# Mutating a minibinder against a HEPN domain-containing protein

The target was a HEPN domain-containing protein from the Microgenomates group.

Target sequence: MQSKEKEEFINAWVKSGQEDLDVAEDLFKKKRYSYSLFFCHLSLEKILKAVFIAKNDDAPPPLHDLIKLCQKCGIKLNESKVKDLTEISSFNIEARYDVMKEKLYKKATVIFTKGYLSKTTLLFKQFEKLIS

Starting binder sequence: MKNLTPKEIIEIMKEDPGSLTIDEIQELKDSAPRQVFKNGGSYKLAEEVLSVADEAFLEVLFNN

Predicted starting complex, target first:
């Protein structure tokens, strides 16, 4: 891929991930907590895929597990980040499968959701720094 | 889903997003970088897939 096209494509993934965070904040304000958490996962998936493209000049694997994506990007994680990313990865899985949607809905309290919105925002910024 | 072009993906997501599952939207979205890197597809259309997929997710989540 030519350098300018690669940069534009990476920036599009970064922008799309930031827009997902904005959607997650709006859904939180609308009291749609489980949907907010779904977009938290989606935002981190997109930024990690942007990191993958930047480092490898190749299509990222079709993975949704944030730990596996970090491993593919060569990102080292401390214990705290492993715990947070594991939980955030579950938001995508639980939203995708009917039998698990009830589980996500029940744990998506105001406090839980606000906490993971904050953690997602910080993680997004940390991953974004790996592109530049 | 078959190997759809970015234009076909965009049309499906815009015309009847309520007919798609979350899994189907994810699969179509995941194909966007492959179309650029492996098939020489348009970066601009692949970028539009990302935006249209977000709108489709919202429609499926809020469909009432």
């Amino acid at each position: 891929m030519q350098s300018k096209e690669k940069e534009e494509f990476i920036n599009a993934w970064v922008k799309s991930g930031q827009e997902d965070l904005d959607v997650a904040e709006d859904l939180f304000k609308k009291k749609r907590y489980s949907y907010s958490l779904f977009f938290c996962h989606l935002s981190l998936e997109k930024i990690l895929k942007a990191v993958f493209i930047a480092k490898n000049d190749d299509a990222p694997p079709p993975l949704h597990d944030l730990i596996k994506l970090c491993q593919k990007c060569g990102i080292k994680l401390n214990e705290s980040k492993v715990k947070d990313l594991t939980e955030i990865s579950s938001f995508n899985i639980e939203a995708r499968y009917d039998v698990m949607k009830e589980k996500l809905y029940k744990k998506a309290t105001v406090i839980f959701t606000k906490g993971y919105l904050s953690k997602t925002t910080l993680l997004f910024k940390q991953f974004e720094k790996l592109i530049s | 889903m078959k190997n759809l072009t970015p234009k076909e993906i965009i049309e499906i997501m815009k015309e009847d997003p309520g007919s798609l599952t979350i899994d189907e939207i994810q699969e179509l979205k995941d194909s966007a970088p492959r179309q650029v890197f492996k098939n020489g597809g348009s970066y601009k259309l692949a970028e539009e897939v990302l935006s249209v997929a977000d709108e489709a997710f919202l429609e499926v989540l809020f469909n009432n």

All structures and binding effects described here were predicted by computation, and none was measured in a laboratory.

## F37I

The first mutant carried F37I in the binder's second helix, and computed binding went down sharply. Phe37 had rested against the target's Phe9 and Ile53 and the loop from Asp57 to Ala59. With isoleucine there, the binder could not be placed reliably on the target, so there were no new contacts to inspect. Both side chains are hydrophobic, but the shorter, branched isoleucine probably could not span the surface that the flat ring had covered. The starting design was kept.

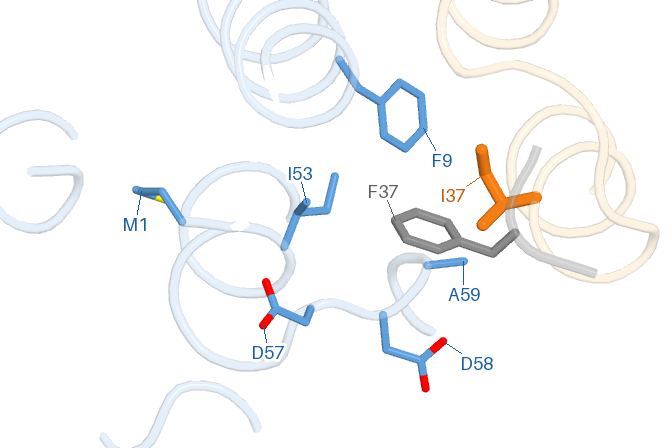
F37I is shown with the old side chain in gray, the new one in orange, and target residues including Phe9, Ile53 and Ala59 in blue. In every panel, a dashed line is a polar contact in that particular model; only those that persist from model to model count as bonds in the text.

## L50V

Predicted affinity decreased greatly with L50V, in the binder's third helix. Leu50 had lain against the target's Trp13 and Ser16, whereas the mutant gave no trustworthy model of the complex. Valine is a carbon shorter and less comfortable in a helix, so lost reach, a less stable helix or both may have been responsible. Leucine stayed.

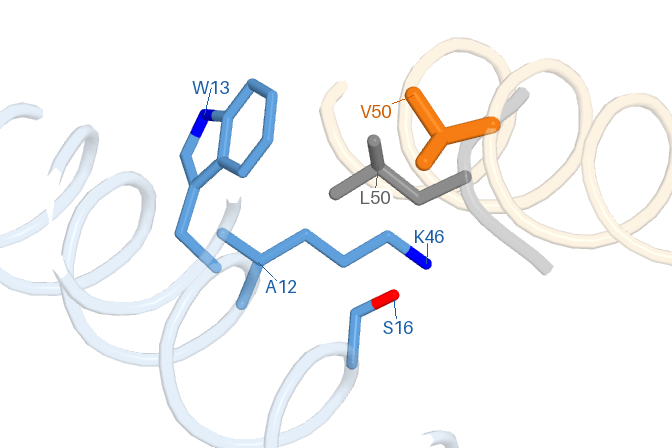
L50V is shown beside the target's Ala12, Trp13, Ser16 and Lys46.

## Y43P

With Y43P, at the start of the binder's third helix, computed binding went up by a large margin. Tyr43 had touched the target's Glu5 and Phe9, while proline sat against Glu8 and Phe9. Nearby, binder Glu47 gained a salt bridge to target Lys15. Some packing disappeared too, as the binder's Pro33, Phe37 and Leu61 lost touch with the target's Phe9, Asp57 and Phe39, respectively.

Proline disrupts the middle of a helix but often suits the first turn, where its backbone nitrogen need not donate a hydrogen bond. Its compact ring may have let this helix settle more favorably against the target. This mutant became the best design so far.

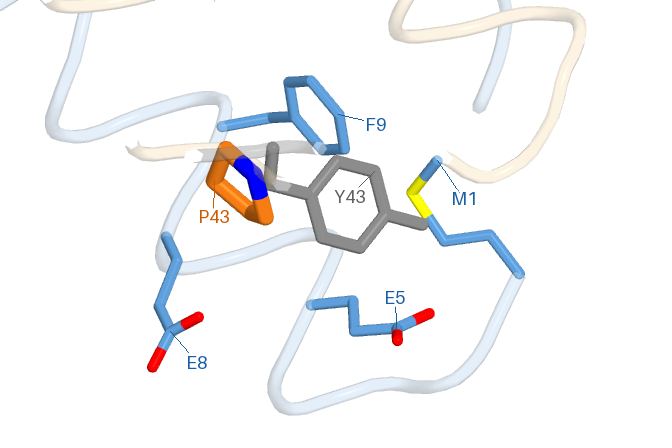
Y43P is shown with the target's Met1, Glu5, Glu8 and Phe9.

## D23H

Adding D23H in the second helix gave a mutant far inferior by the score to the best design so far. Binder Asp23 had formed a salt bridge with target Arg96, and histidine made a hydrogen bond to the same residue instead. That modest change did not readily explain so large a drop, although the bulkier ring may have fitted poorly beside the arginine. The mutation was dropped.

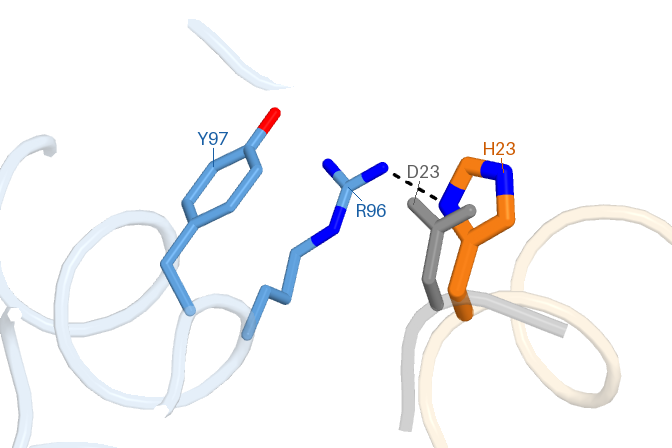
D23H is shown next to the target's Arg96 and Tyr97.

## F57D

F57D, in the third helix, decreased predicted affinity steeply. Binder Phe57 had nestled against the target's Phe38 and Leu42. Aspartate still touched Phe38 and gained a salt bridge to target Arg96, but no longer reached Leu42. Elsewhere, binder Gln26 gained hydrogen bonds, while binder Lys29 lost its salt bridge to target Glu45. The new polar contacts apparently could not repay the cost of removing a ring from a hydrophobic patch and putting a charge there. Phe57 was retained.

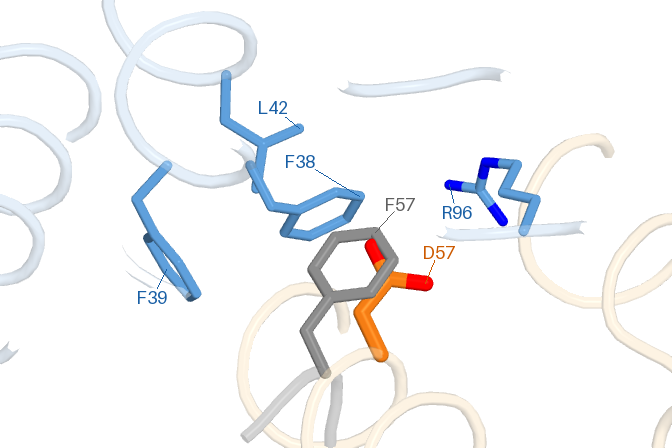
F57D is shown among the target's Phe38, Phe39, Leu42 and Arg96.

## L61E

Computed binding went down a long way with L61E, near the end of the third helix. Binder Leu61 had leaned on the target's Tyr35 and Phe38, with a backbone hydrogen bond to Tyr35. Glutamate kept only the packing against Tyr35, although binder Phe57 regained contact with target Phe39. A carboxylate prefers water and was probably a poor partner for this aromatic surface. The mutant was set aside.

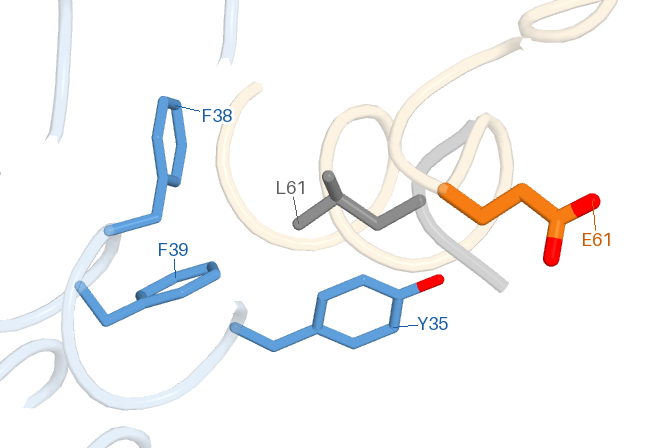
L61E is shown against the target's Tyr35, Phe38 and Phe39.

## Q26K

The Q26K mutant, altered in the second helix, was far inferior by the score. Binder Gln26 had contacted target His64 and hydrogen-bonded to target Asn92. With lysine, no dependable bound arrangement emerged, so the cause remained uncertain. One possibility was that an extra positive charge was unwelcome in a region already holding the binder's Lys29 and the target's Arg96. Glutamine stayed.

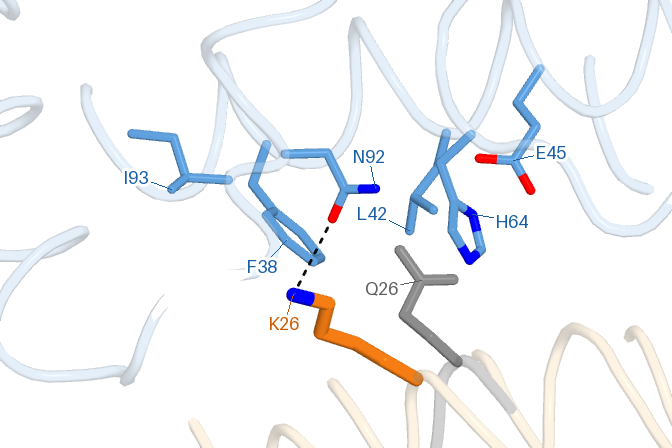
Q26K is shown with target residues including Glu45, His64 and Asn92.

## A46D

Predicted affinity decreased with A46D, in the third helix. Binder Ala46 had sat against target Phe9. Aspartate kept that contact and added a hydrogen bond to target Trp13, but binder Phe37 lost its contact with Phe9 while gaining one with target Asp57. Shielding a charge from water beside aromatic rings may have cost more than the hydrogen bond returned. The best design so far still carried only Y43P.

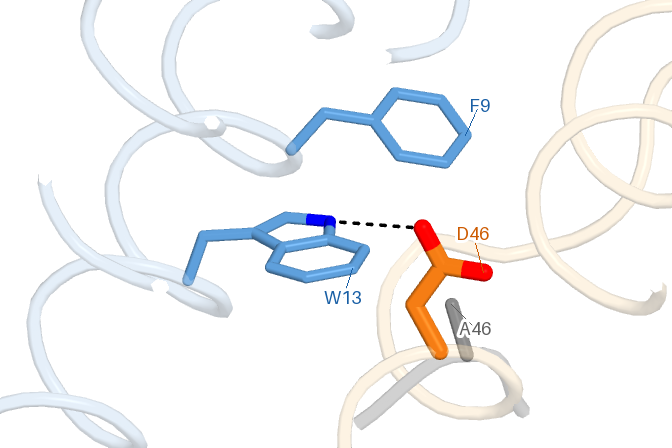
A46D is shown beside the target's Phe9 and Trp13.

## D54S

D54S, midway along the third helix, increased predicted affinity. Binder Asp54 had touched target Phe39 and formed a salt bridge with target Lys46, but it also lay close to the negatively charged target Asp20. Serine hydrogen-bonded to both Asp20 and Lys46. The binder's Lys29 and Phe57 also gained packing against the target's Leu42 and Phe39, respectively, and binder Leu50 gained a backbone hydrogen bond to Lys46.

A hydroxyl can both donate and accept hydrogen bonds, so it suits a site between opposite charges. Relief of repulsion and a closer fit probably outweighed the lost salt bridge. The mutant with Y43P and D54S became the best design so far.

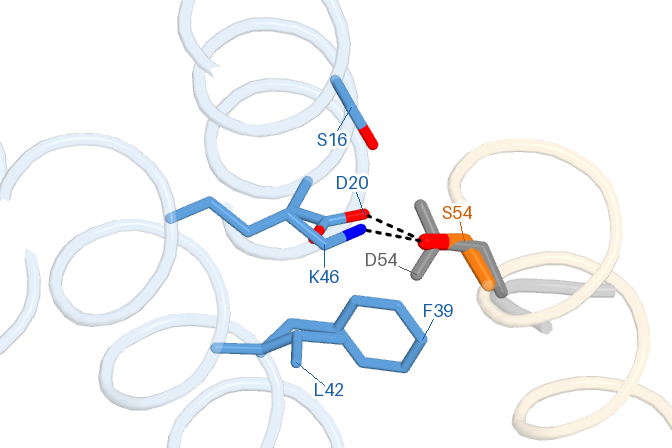
D54S is shown with target residues including Asp20, Phe39 and Lys46.

## D23E

Computed binding was essentially unchanged by D23E. Glutamate at binder position 23 formed a salt bridge with target Arg96, just as aspartate had. The long, flexible arginine could presumably accommodate a partner with an extra methylene group. The mutation was not carried forward.

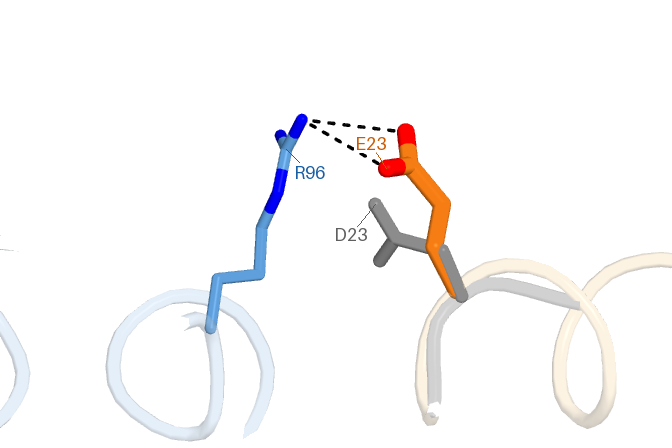
D23E is shown next to the target's Arg96.

## S42F

S42F, in the binder loop before the third helix, left predicted affinity about where it was. Ser42 had only grazed target Phe9, and phenylalanine found no lasting contact with the target. Some contacts elsewhere vanished without evident cost, including that of binder Phe37 with target Ile53. The added ring probably offered nothing because it had no surface to cover. Serine was kept.

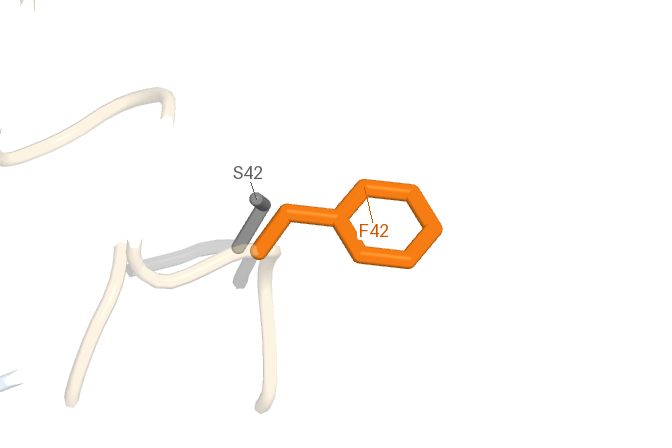
S42F is shown with no target residue near enough to be drawn.

## R34T

The R34T mutant, changed in the second helix, was roughly level by the score with the best design so far. Binder Arg34 had lain against target Ala59 and hydrogen-bonded to the backbone of target Pro60. Threonine kept only the Ala59 contact, and binder Asp30 lost its hydrogen bond to target His64. These bonds seemed to contribute little, perhaps because water could replace them. The mutation was not adopted.

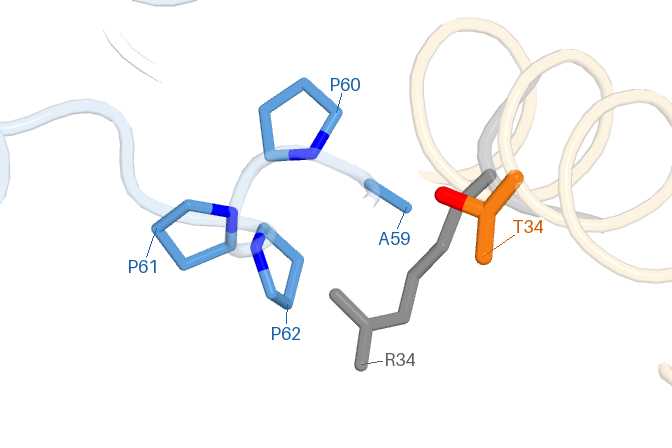
R34T is shown alongside the target's Ala59, Pro60, Pro61 and Pro62.

## K29Q

With K29Q, in the second helix, computed binding went down. Binder Lys29 had touched target Leu42 and formed a salt bridge with target Glu45, despite the like charge of target Lys49 nearby. Glutamine merely brushed the target's Leu42 and Lys46. Binder Gln26 picked up hydrogen bonds to target Glu45 and His64, but these apparently did not make up for the lost charge pair and packing. Lysine was retained.

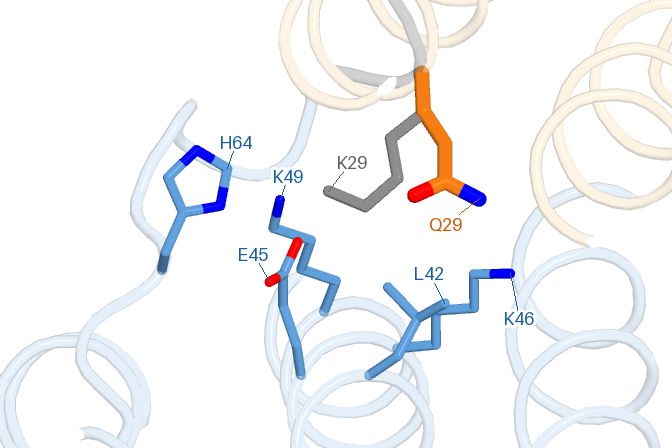
K29Q is shown with target residues including Leu42, Glu45, Lys46 and Lys49.

## D23N

D23N made no appreciable difference to predicted affinity. Asparagine in the binder replaced the salt bridge to target Arg96 with a hydrogen bond. Histidine had made the same exchange and fared much worse, so its size or shape was a likelier problem than the missing charge. That comparison was imperfect, because histidine was tried before D54S was present. Asp23 stayed.

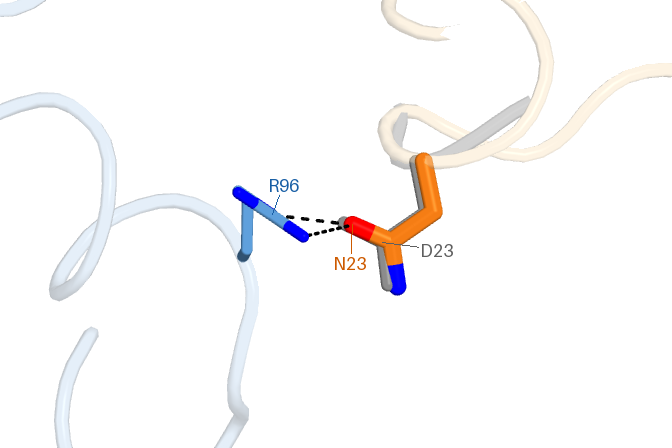
D23N is shown beside the target's Arg96.

## K29F

Predicted affinity decreased sharply with K29F. Phenylalanine at binder position 29 pressed against the target's Leu42, Glu45 and Lys46, but could not form lysine's salt bridge to Glu45. Binder Ala46 also lost contact with target Trp13. Both replacements of Lys29 had removed the bridge and lowered computed binding, which suggested that it mattered. The ring may have done further harm by screening charged target groups from water. The mutant was discarded.

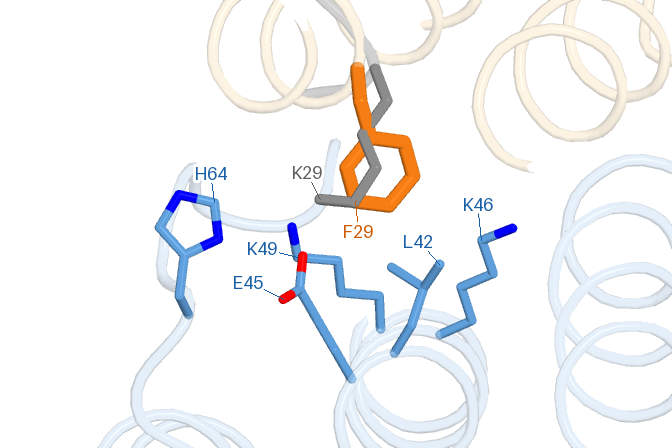
K29F is shown among target residues including Leu42, Glu45 and Lys46.

## Q26L

Computed binding held about steady with Q26L. Leucine in the binder gave up the hydrogen bond to target Asn92, kept contact with target His64 and added contact with target Arg96. The binder's Lys29 lost its packing against target Leu42, and its Asp30 lost the hydrogen bond to His64. The Asn92 bond thus appeared replaceable, pointing to charge or length as the trouble with lysine here. The mutation was not kept.

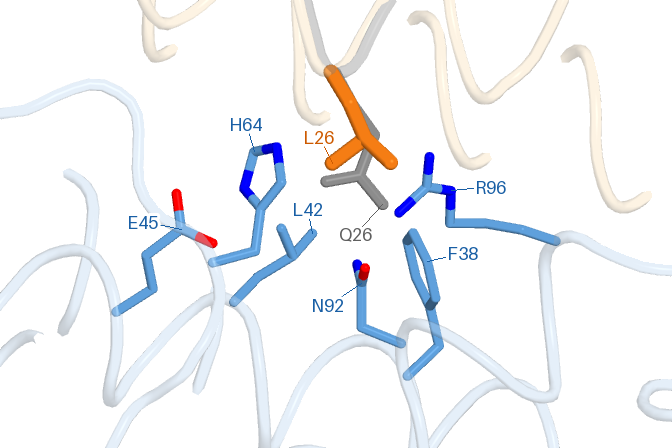
Q26L is shown with target residues including His64, Asn92 and Arg96.

## The final design and what the target favors

The best design overall carried Y43P and D54S. It was far superior by the score to the starting design, and its interface was predicted with confidence.

Final binder sequence: MKNLTPKEIIEIMKEDPGSLTIDEIQELKDSAPRQVFKNGGSPKLAEEVLSVASEAFLEVLFNN

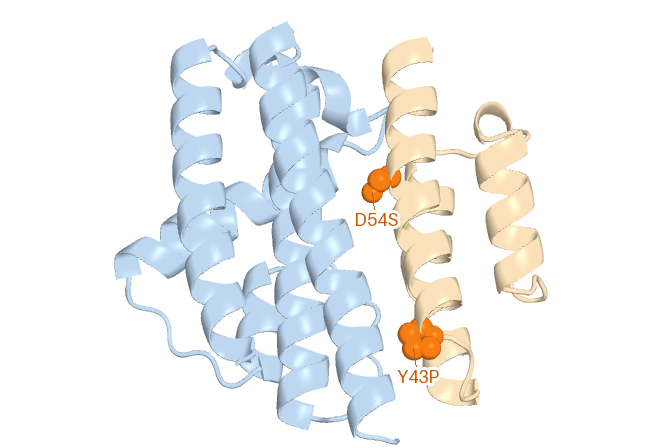
The final complex is shown with the target in pale blue, the binder in pale orange, and the side chains changed by Y43P and D54S as orange spheres.

The predictions favored a binder whose second and third helices covered the target's hydrophobic patches with closely fitting side chains. Around the target's Phe9 and Trp13, that meant an aromatic ring at binder position 37, proline at 43, a small uncharged residue at 46 and leucine at 50. Around the target's Tyr35, Phe38, Phe39 and Leu42, it meant large hydrophobic residues at binder positions 57 and 61.

At the polar sites, the predictions favored a positive side chain at binder position 29, facing target Glu45, and a small neutral hydroxyl at 54, between target Asp20 and Lys46. Other binder positions were more forgiving: 23 accepted aspartate, glutamate or asparagine, 26 accepted glutamine or leucine, and the changes tried at 34 and 42 mattered little.

The changes to avoid, judging by computed binding, were acidic residues at binder positions 46, 57 and 61, smaller beta-branched residues at 37 and 50, histidine at 23, lysine at 26 and loss of the charge at 29. A new hydrogen bond or salt bridge did not by itself ensure higher predicted affinity, probably because the whole side chain had to suit its surroundings.